# Editing a nanobody against a helical face of FlgN

The chosen site on the FlgN protein from Eubacteriales posed a problem of mixed charge. Its helices placed acidic and basic side chains close together, with small hydrophobic patches between them, so a binder had to accommodate all three. All structures and outcomes described here were computed, and none was measured.

Target sequence: MDVGTSKGLESFLAFLRETTERHRMAEADRAEAEAATQDLLHALELGDDKAPGRARLGLKIREVRRQRRTAKDIAEQTRPVVDWVEQNRTVIKGLERLLGDVRKQERRSEGRSYAPRTHILEDIRRDGEKEGQHEQL

Starting nanobody: QVQLVESGGGLVQPGGSLRLSCAASRSLSRFELMGWYRQAPGKERESVASHSSSGITDYADSVKGRFTISRDNAKNTVYLQMNSLKPEDTAVYYCTTEDVFSSDLSWGQGTQVTVSS

Co-folded model of the target and the binder:
């Protein structure tokens, strides 16, 4: 259960991206359902009541209207997040930079508990006069 | 193209029940309906029941209250529960799919239902 320091921030940024995508998809779905409604109304006007598919035209219209309503509801539900994202891009970029900084620290901590540092230090010692870089920590 | 395979037909006495199944070869899109048509000898095929992707159902007046269409999305399968069967329900029953934008249907091979005293 214990998660890395970056996990909460990753989840928040993922939520923003995923919600923005859900909104975009909902807007596209609404537009598609609106176009489908017009096509179905034209089919209703054409008048061949005996065509096999016409027996279900009423159901088709009801289905498309239900899909439009669902898409509209999703778009409205996600709108506040999308509006915030568009108004706060500088904040989001700052959070993305923070995530990168936290991940760098996580990698450094993981390397200390993971790598056999004596072998690494021997390689750095042969480049020997470069060990001043090592003491930046 | 979708392949539709019906099963569950047979001979039954009046008042009996049957359950038809139809397995589709792929998941259907949100704009595709599943349903059942039937054709009795010498008659034109007619819509019996239909089920939209969002769960809207429709039934022929002659079967309302006796037949129930349902769907198992995990199995890509639609069912027709037929209760209180009558001799006039005798027909070949066809599973169908259709797109809401087209009047073209995909048809299964059909399964015979015979209701005989």
């Amino acid at each position: 259960m214990d998660v890395g320091t970056s996990k909460g921030l990753e989840s928040f940024l993922a939520f923003l991206r995923e919600t923005t995508e859900r909104h975009r998809m909902a807007e596209a779905d609404r537009a598609e359902a609106e176009a489908a409604t017009q096509d179905l109304l034209h089919a209703l006007e054409l008048g061949d009541d005996k065509a096999p598919g016409r027996a279900r035209l009423g159901l088709k219209i009801r289905e498309v209207r239900r899909q439009r309503r669902t898409a509209k509801d999703i778009a409205e539900q996600t709108r506040p997040v999308v509006d915030w994202v568009e108004q706060n891009r500088t904040v989001i970029k700052g959070l993305e930079r923070l995530l990168g900084d936290v991940r760098k620290q996580e990698r450094r901590s993981e390397g200390r508990s993971y790598a056999p540092r004596t072998h690494i230090l021997e390689d750095i010692r042969r480049d020997g006069e470069k060990e001043g870089q090592h003491e930046q920590l | 193209q979708v392949q539709l395979v019906e099963s569950g037909g047979g001979l039954v006495q009046p008042g009996g029940s049957l359950r038809l199944s139809c397995a589709a070869s792929r998941s259907l899109s949100r704009f595709e309906l599943m349903g059942w048509y039937r054709q009795a000898p010498g008659k034109e095929r007619e819509s019996v029941a239909s089920h939209s992707s969002s769960g809207i159902t429709d039934y022929a007046d002659s079967v309302k209250g006796r037949f129930t269409i349902s769907r198992d999305n995990a199995k890509n399968t639609v069912y027709l529960q037929m209760n209180s069967l009558k001799p006039e329900d005798t027909a070949v029953y066809y599973c169908t799919t259709e797109d809401v934008f087209s009047s073209d249907l995909s048809w299964g091979q059909g399964t015979q239902v015979t209701v005989s005293s």

Residues are numbered sequentially along each chain, without an antibody numbering scheme. Every edit was made in the nanobody, on the best design so far, called the reference.

Step 1. S50G and S54T altered CDR2, where Ser50 lay against target Arg56 and Ser54 hydrogen-bonded to target Glu63 and Arg66. Owing to these edits, the complex was predicted to strengthen, and the variant became the reference. Thr54 kept the bonds and added packing against both partners, plausibly through its methyl group. Gly50 made little contact, while binder Asp99 gained a backbone hydrogen bond to target Lys60. Neither edit could be credited alone.

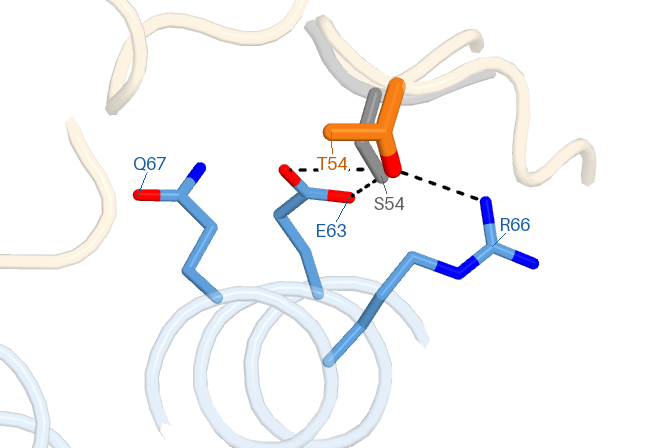
S54T beside target Glu63, Arg66 and Gln67, with the old side chain gray, the new one orange and target residues blue. Throughout, dashed lines are the polar contacts of just the one model drawn; the text counts only contacts that most of the models share.

Step 2. V100I enlarged a CDR3 residue that rested on target Lys60 and Val64. The mutant was expected to bind much as the reference did and was not kept. Ile100 packed only on Val64, so the extra carbon apparently offered nothing.

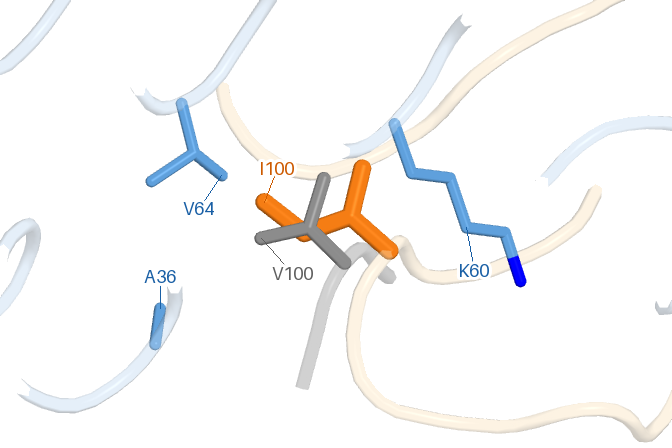
V100I with target Ala36, Lys60 and Val64.

Step 3. R30L and S52H came together. Arg30 in CDR1 formed salt bridges with target Asp29 and Glu32 and hydrogen bonds with Gln67, while Ser52 in CDR2 hydrogen-bonded to target Glu63. With these edits, predicted binding was far poorer, and both were dropped. No reliable pose emerged. Lost charge pairing or crowding by the histidine ring could have been responsible.

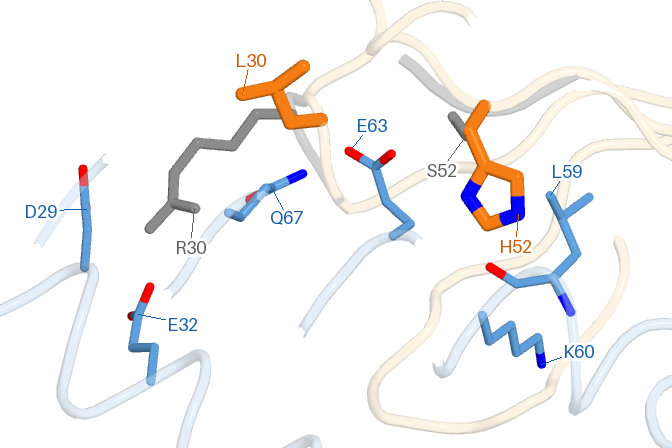
R30L and S52H overlaid on the earlier pose, with target Asp29, Glu32, Glu63 and Gln67 among the residues drawn.

Step 4. D99P replaced the CDR3 residue whose backbone bonded to target Lys60. The modelled complex stayed about as stable, and the reference stood. Pro99 only grazed Lys60, suggesting that this bond was dispensable.

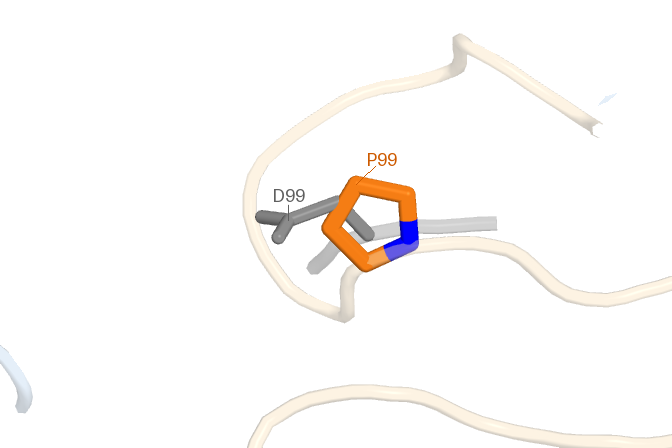
D99P, with no target residue close enough to draw.

Step 5. G35A changed a CDR1 glycine that skimmed target Arg56, and I56P changed a CDR2 residue lying across target Leu59, Arg62, Glu63 and Arg66. The mutant was predicted to bind far less avidly and was discarded. It could not be placed with confidence. Proline may have distorted CDR2, or the alanine methyl may have lacked room.

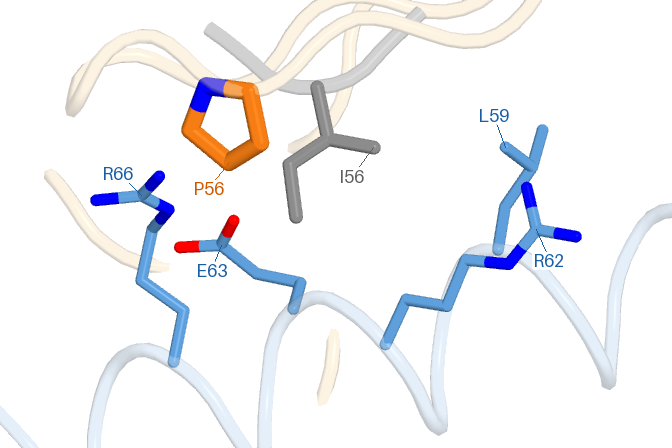
I56P with target Leu59, Arg62, Glu63 and Arg66.

Step 6. T57D and L105Q altered CDR2 Thr57, at the fringe of target Leu59 and Arg62, and CDR3 Leu105, which packed on target Pro52. Binding was predicted to be comparable, so neither was retained. Asp57 merely brushed Arg62, and Gln105 brushed target Gly53. Both positions appeared peripheral.

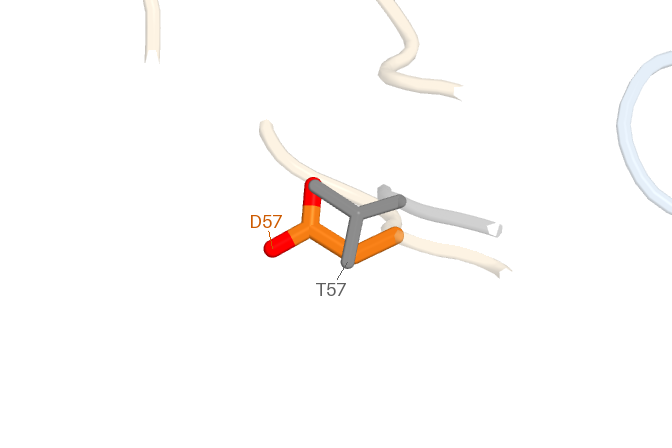
T57D, with no target residue within drawing range.

Step 7. E98R and F101R put two arginines into CDR3. Glu98 had formed salt bridges with target Arg56 and Lys60, and Phe101 had packed on target Glu32 and Ala36. Owing to the pair, the computed complex weakened greatly, and the variant was rejected. Its pose was uncertain. Reversing the charge beside two basic target residues was the likelier cause, though it was not isolated.

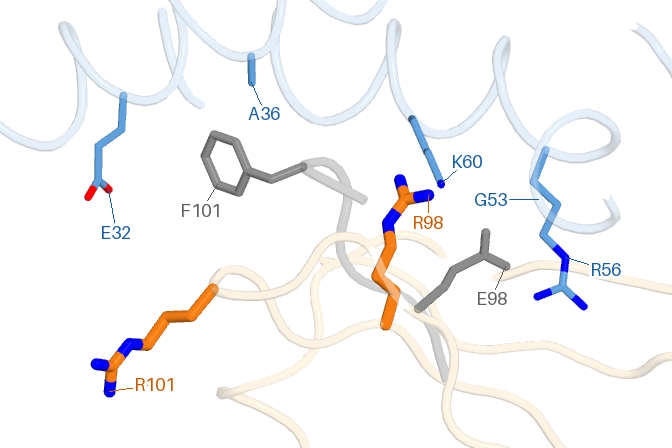
E98R and F101R overlaid on the earlier pose, with target Glu32, Ala36, Gly53, Arg56 and Lys60.

Step 8. V100T and S103D changed CDR3 Val100, on target Lys60 and Val64, and Ser103, in faint contact with target Gly53 and Lys60. The mutant was expected to bind about as well as the reference, which was retained. Thr100, shaped like valine, kept both contacts. Asp103 approached target Arg54 and Lys60 without forming a salt bridge, and binder Asp99 lost its backbone bond.

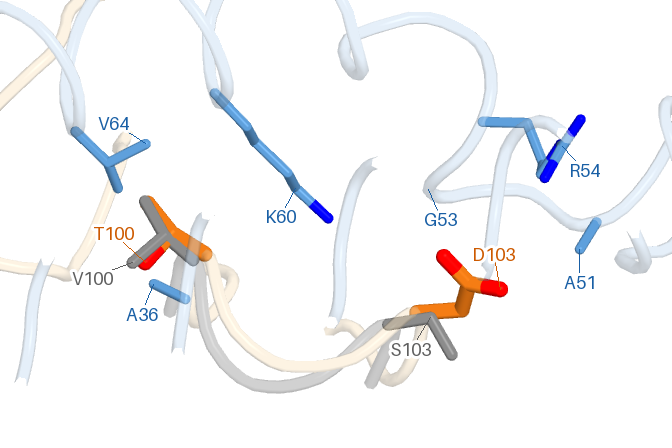
V100T and S103D near target residues including Arg54, Lys60 and Val64.

Step 9. I56L and D99Y changed the isoleucine spanning target Leu59, Arg62, Glu63 and Arg66, and the aspartate whose backbone bonded to target Lys60. With these edits, predicted binding was better, and the variant became the reference. Leu56 kept all those partners except Leu59, and Tyr99 kept the backbone bond. Binder Leu33 gained packing on target Arg56, as did binder Tyr37 and Trp107 on target Pro52. This suggested a small resettling of the interface, attributable to neither edit alone.

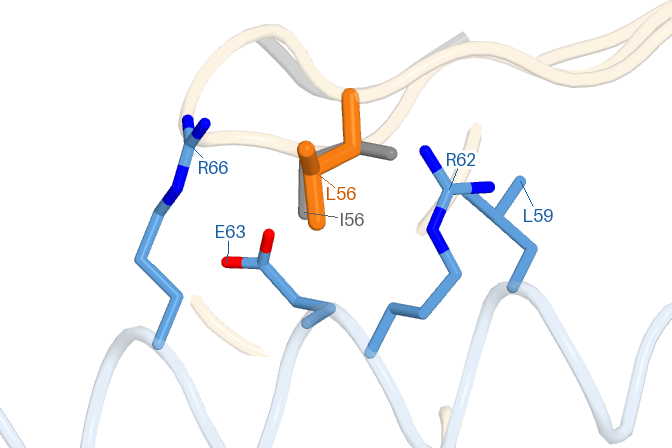
I56L with target Leu59, Arg62, Glu63 and Arg66.

Step 10. S52R and D58L altered CDR2 Ser52, bonded to target Glu63, and Asp58, which lay against target Leu59. Owing to these edits, the complex was predicted to weaken sharply, and they were abandoned. No dependable pose was found. Although arginine can pair with glutamate, it may have been too large for this position; the part played by Leu58 was unresolved.

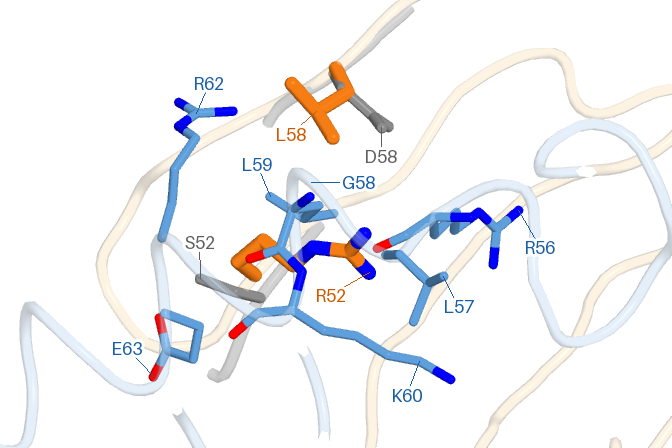
S52R and D58L overlaid on the earlier pose, with target residues including Leu59, Arg62 and Glu63.

Step 11. L33G removed a CDR1 side chain packed against target Arg56, Leu59 and Lys60. The mutant was expected to bind far less avidly and was not kept. Its placement was unreliable. This single edit showed that the position mattered, probably because leucine covered target Leu59 and the hydrocarbon stems of the two basic residues.

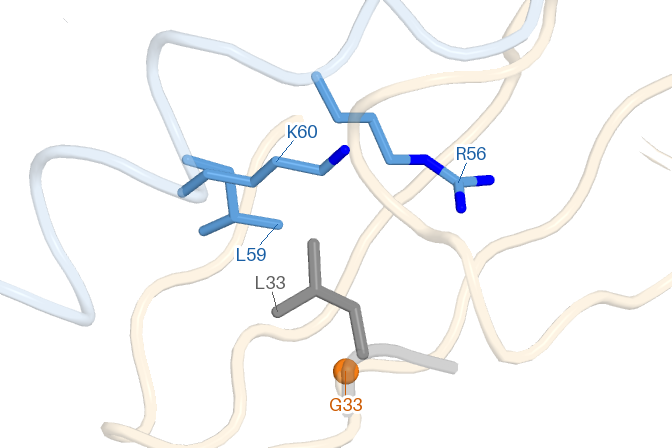
L33G overlaid on the earlier pose, with target Arg56, Leu59 and Lys60.

Step 12. G50N filled a position that had scarcely reached target Arg56 and Leu59, and T54S shortened the threonine bonded to and packed on target Glu63 and Arg66. With both edits, predicted binding was poorer, and the reference stood. Asn50 hydrogen-bonded to Arg56, but binder Trp36 lost its backbone bond to that arginine and Leu33 its packing there. Ser54 kept its hydrogen bonds but not the packing, and binder Arg30 lost its bridge to target Glu32. The new contacts, including a bond from binder Tyr37 to Arg56, apparently did not compensate.

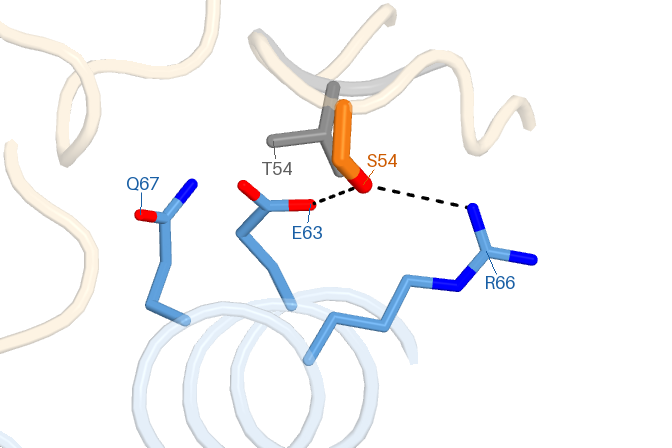
T54S with target Glu63, Arg66 and Gln67.

Step 13. S52D and L56I changed the serine bonded to target Glu63 and the leucine lying on target Arg62, Glu63 and Arg66. The modelled complex weakened severely, and the pair was dropped. The pose could not be trusted. Earlier references had accommodated Ile56, so suspicion fell on Asp52, which would set a negative charge against Glu63.

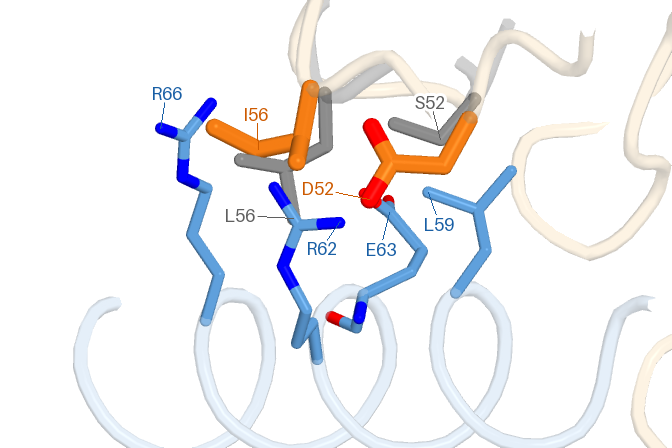
L56I and S52D overlaid on the earlier pose, with target Leu59, Arg62, Glu63 and Arg66.

Step 14. R30L and L33E altered CDR1 Arg30, engaged with target Asp29, Glu32 and Gln67, and Leu33, on target Arg56, Leu59 and Lys60. The mutant was predicted to bind far less avidly and was set aside. No credible pose resulted. Losing the salt bridges, replacing hydrophobic cover with a charge, or both could explain this.

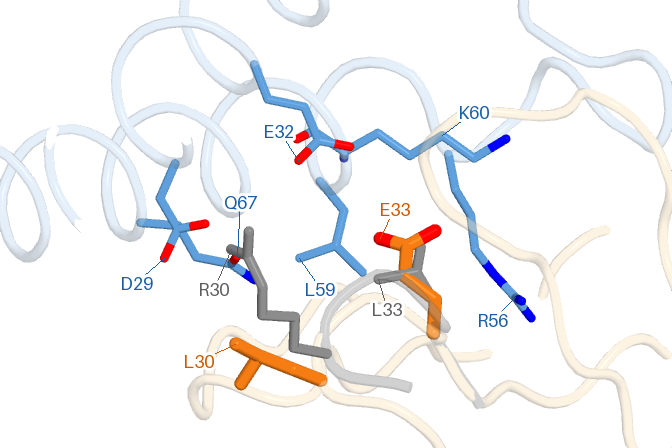
R30L and L33E overlaid on the earlier pose, with target residues including Asp29, Glu32, Arg56 and Lys60.

Step 15. F101A trimmed a CDR3 ring that by then only grazed target Ala36. With this edit, predicted binding was better, and the variant became the reference. Ala101 packed on target Ala36 and Asp39, binder Phe31 gained target Asp29 and Ala33, and binder Ser53 bonded to target Gln67. Binder Arg30 lost its Glu32 bridge and one bond to Gln67, and Leu33 lost its Arg56 contact. The smaller side chain probably let the loops settle closer to the acidic helix.

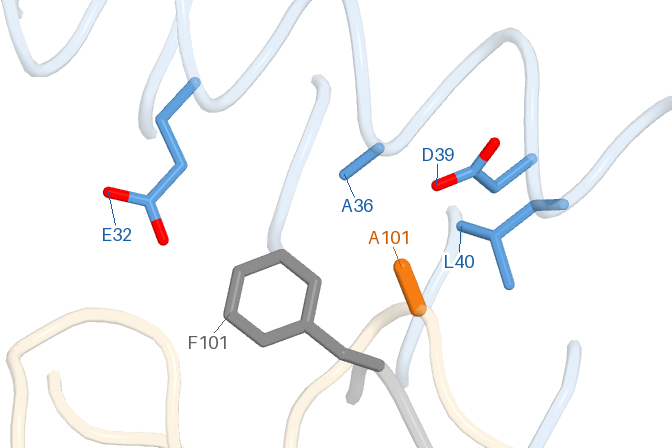
F101A with target Glu32, Ala36, Asp39 and Leu40.

Step 16. S53N replaced a CDR2 serine hydrogen-bonded to target Glu63 and Gln67. The complex was predicted to stay about as stable, and the edit was not adopted. Asn53 made only faint contact with either residue, so those bonds seemed to contribute little.

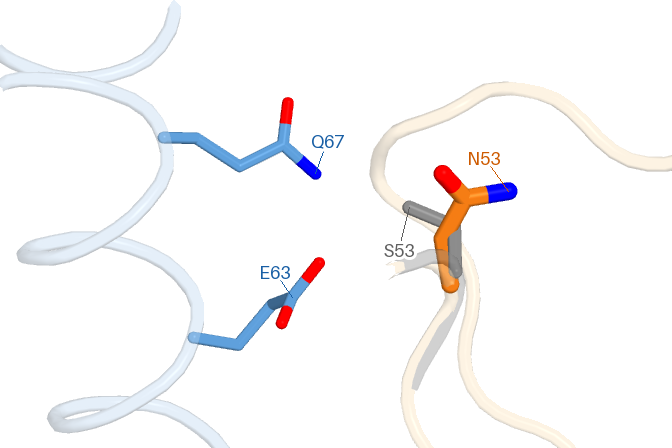
S53N with target Glu63 and Gln67.

The best design was the reference from step 15, carrying S50G, S54T, I56L, D99Y and F101A. It was predicted to bind far better than the starting nanobody, with moderate confidence in the modelled interface.

Final nanobody: QVQLVESGGGLVQPGGSLRLSCAASRSLSRFELMGWYRQAPGKERESVAGHSSTGLTDYADSVKGRFTISRDNAKNTVYLQMNSLKPEDTAVYYCTTEYVASSDLSWGQGTQVTVSS

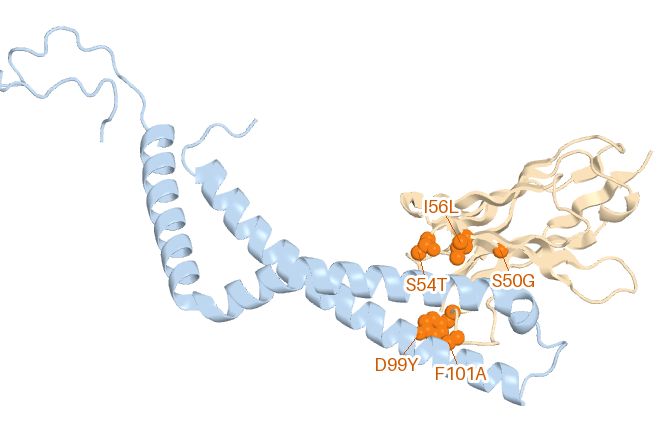
The final complex, with the target pale blue, the binder pale orange and side chains that differ from the start as orange spheres.

The predictions favored a binder that met target Arg56, Leu59 and Lys60 with hydrophobic Leu33 and acidic Glu98, while its framework supplied further hydrogen bonds to Arg56. Along target Arg62, Glu63 and Arg66, they favored small hydroxyl side chains at binder positions 52 and 54 and an aliphatic one at 56. The target's acidic helix suited binder Arg30 at Asp29, Tyr99 at Glu32 and a small residue, Ala101, over Ala36. Binder positions 53, 57, 100, 103 and 105 tolerated the changes tried, without predicted gain.

The clearest change to avoid was stripping the side chain from Leu33. On the less direct evidence of paired edits, the predictions also disfavored bulk or charge at binder position 52, positive charge at 98, proline at 56, asparagine at 50 and loss of Arg30.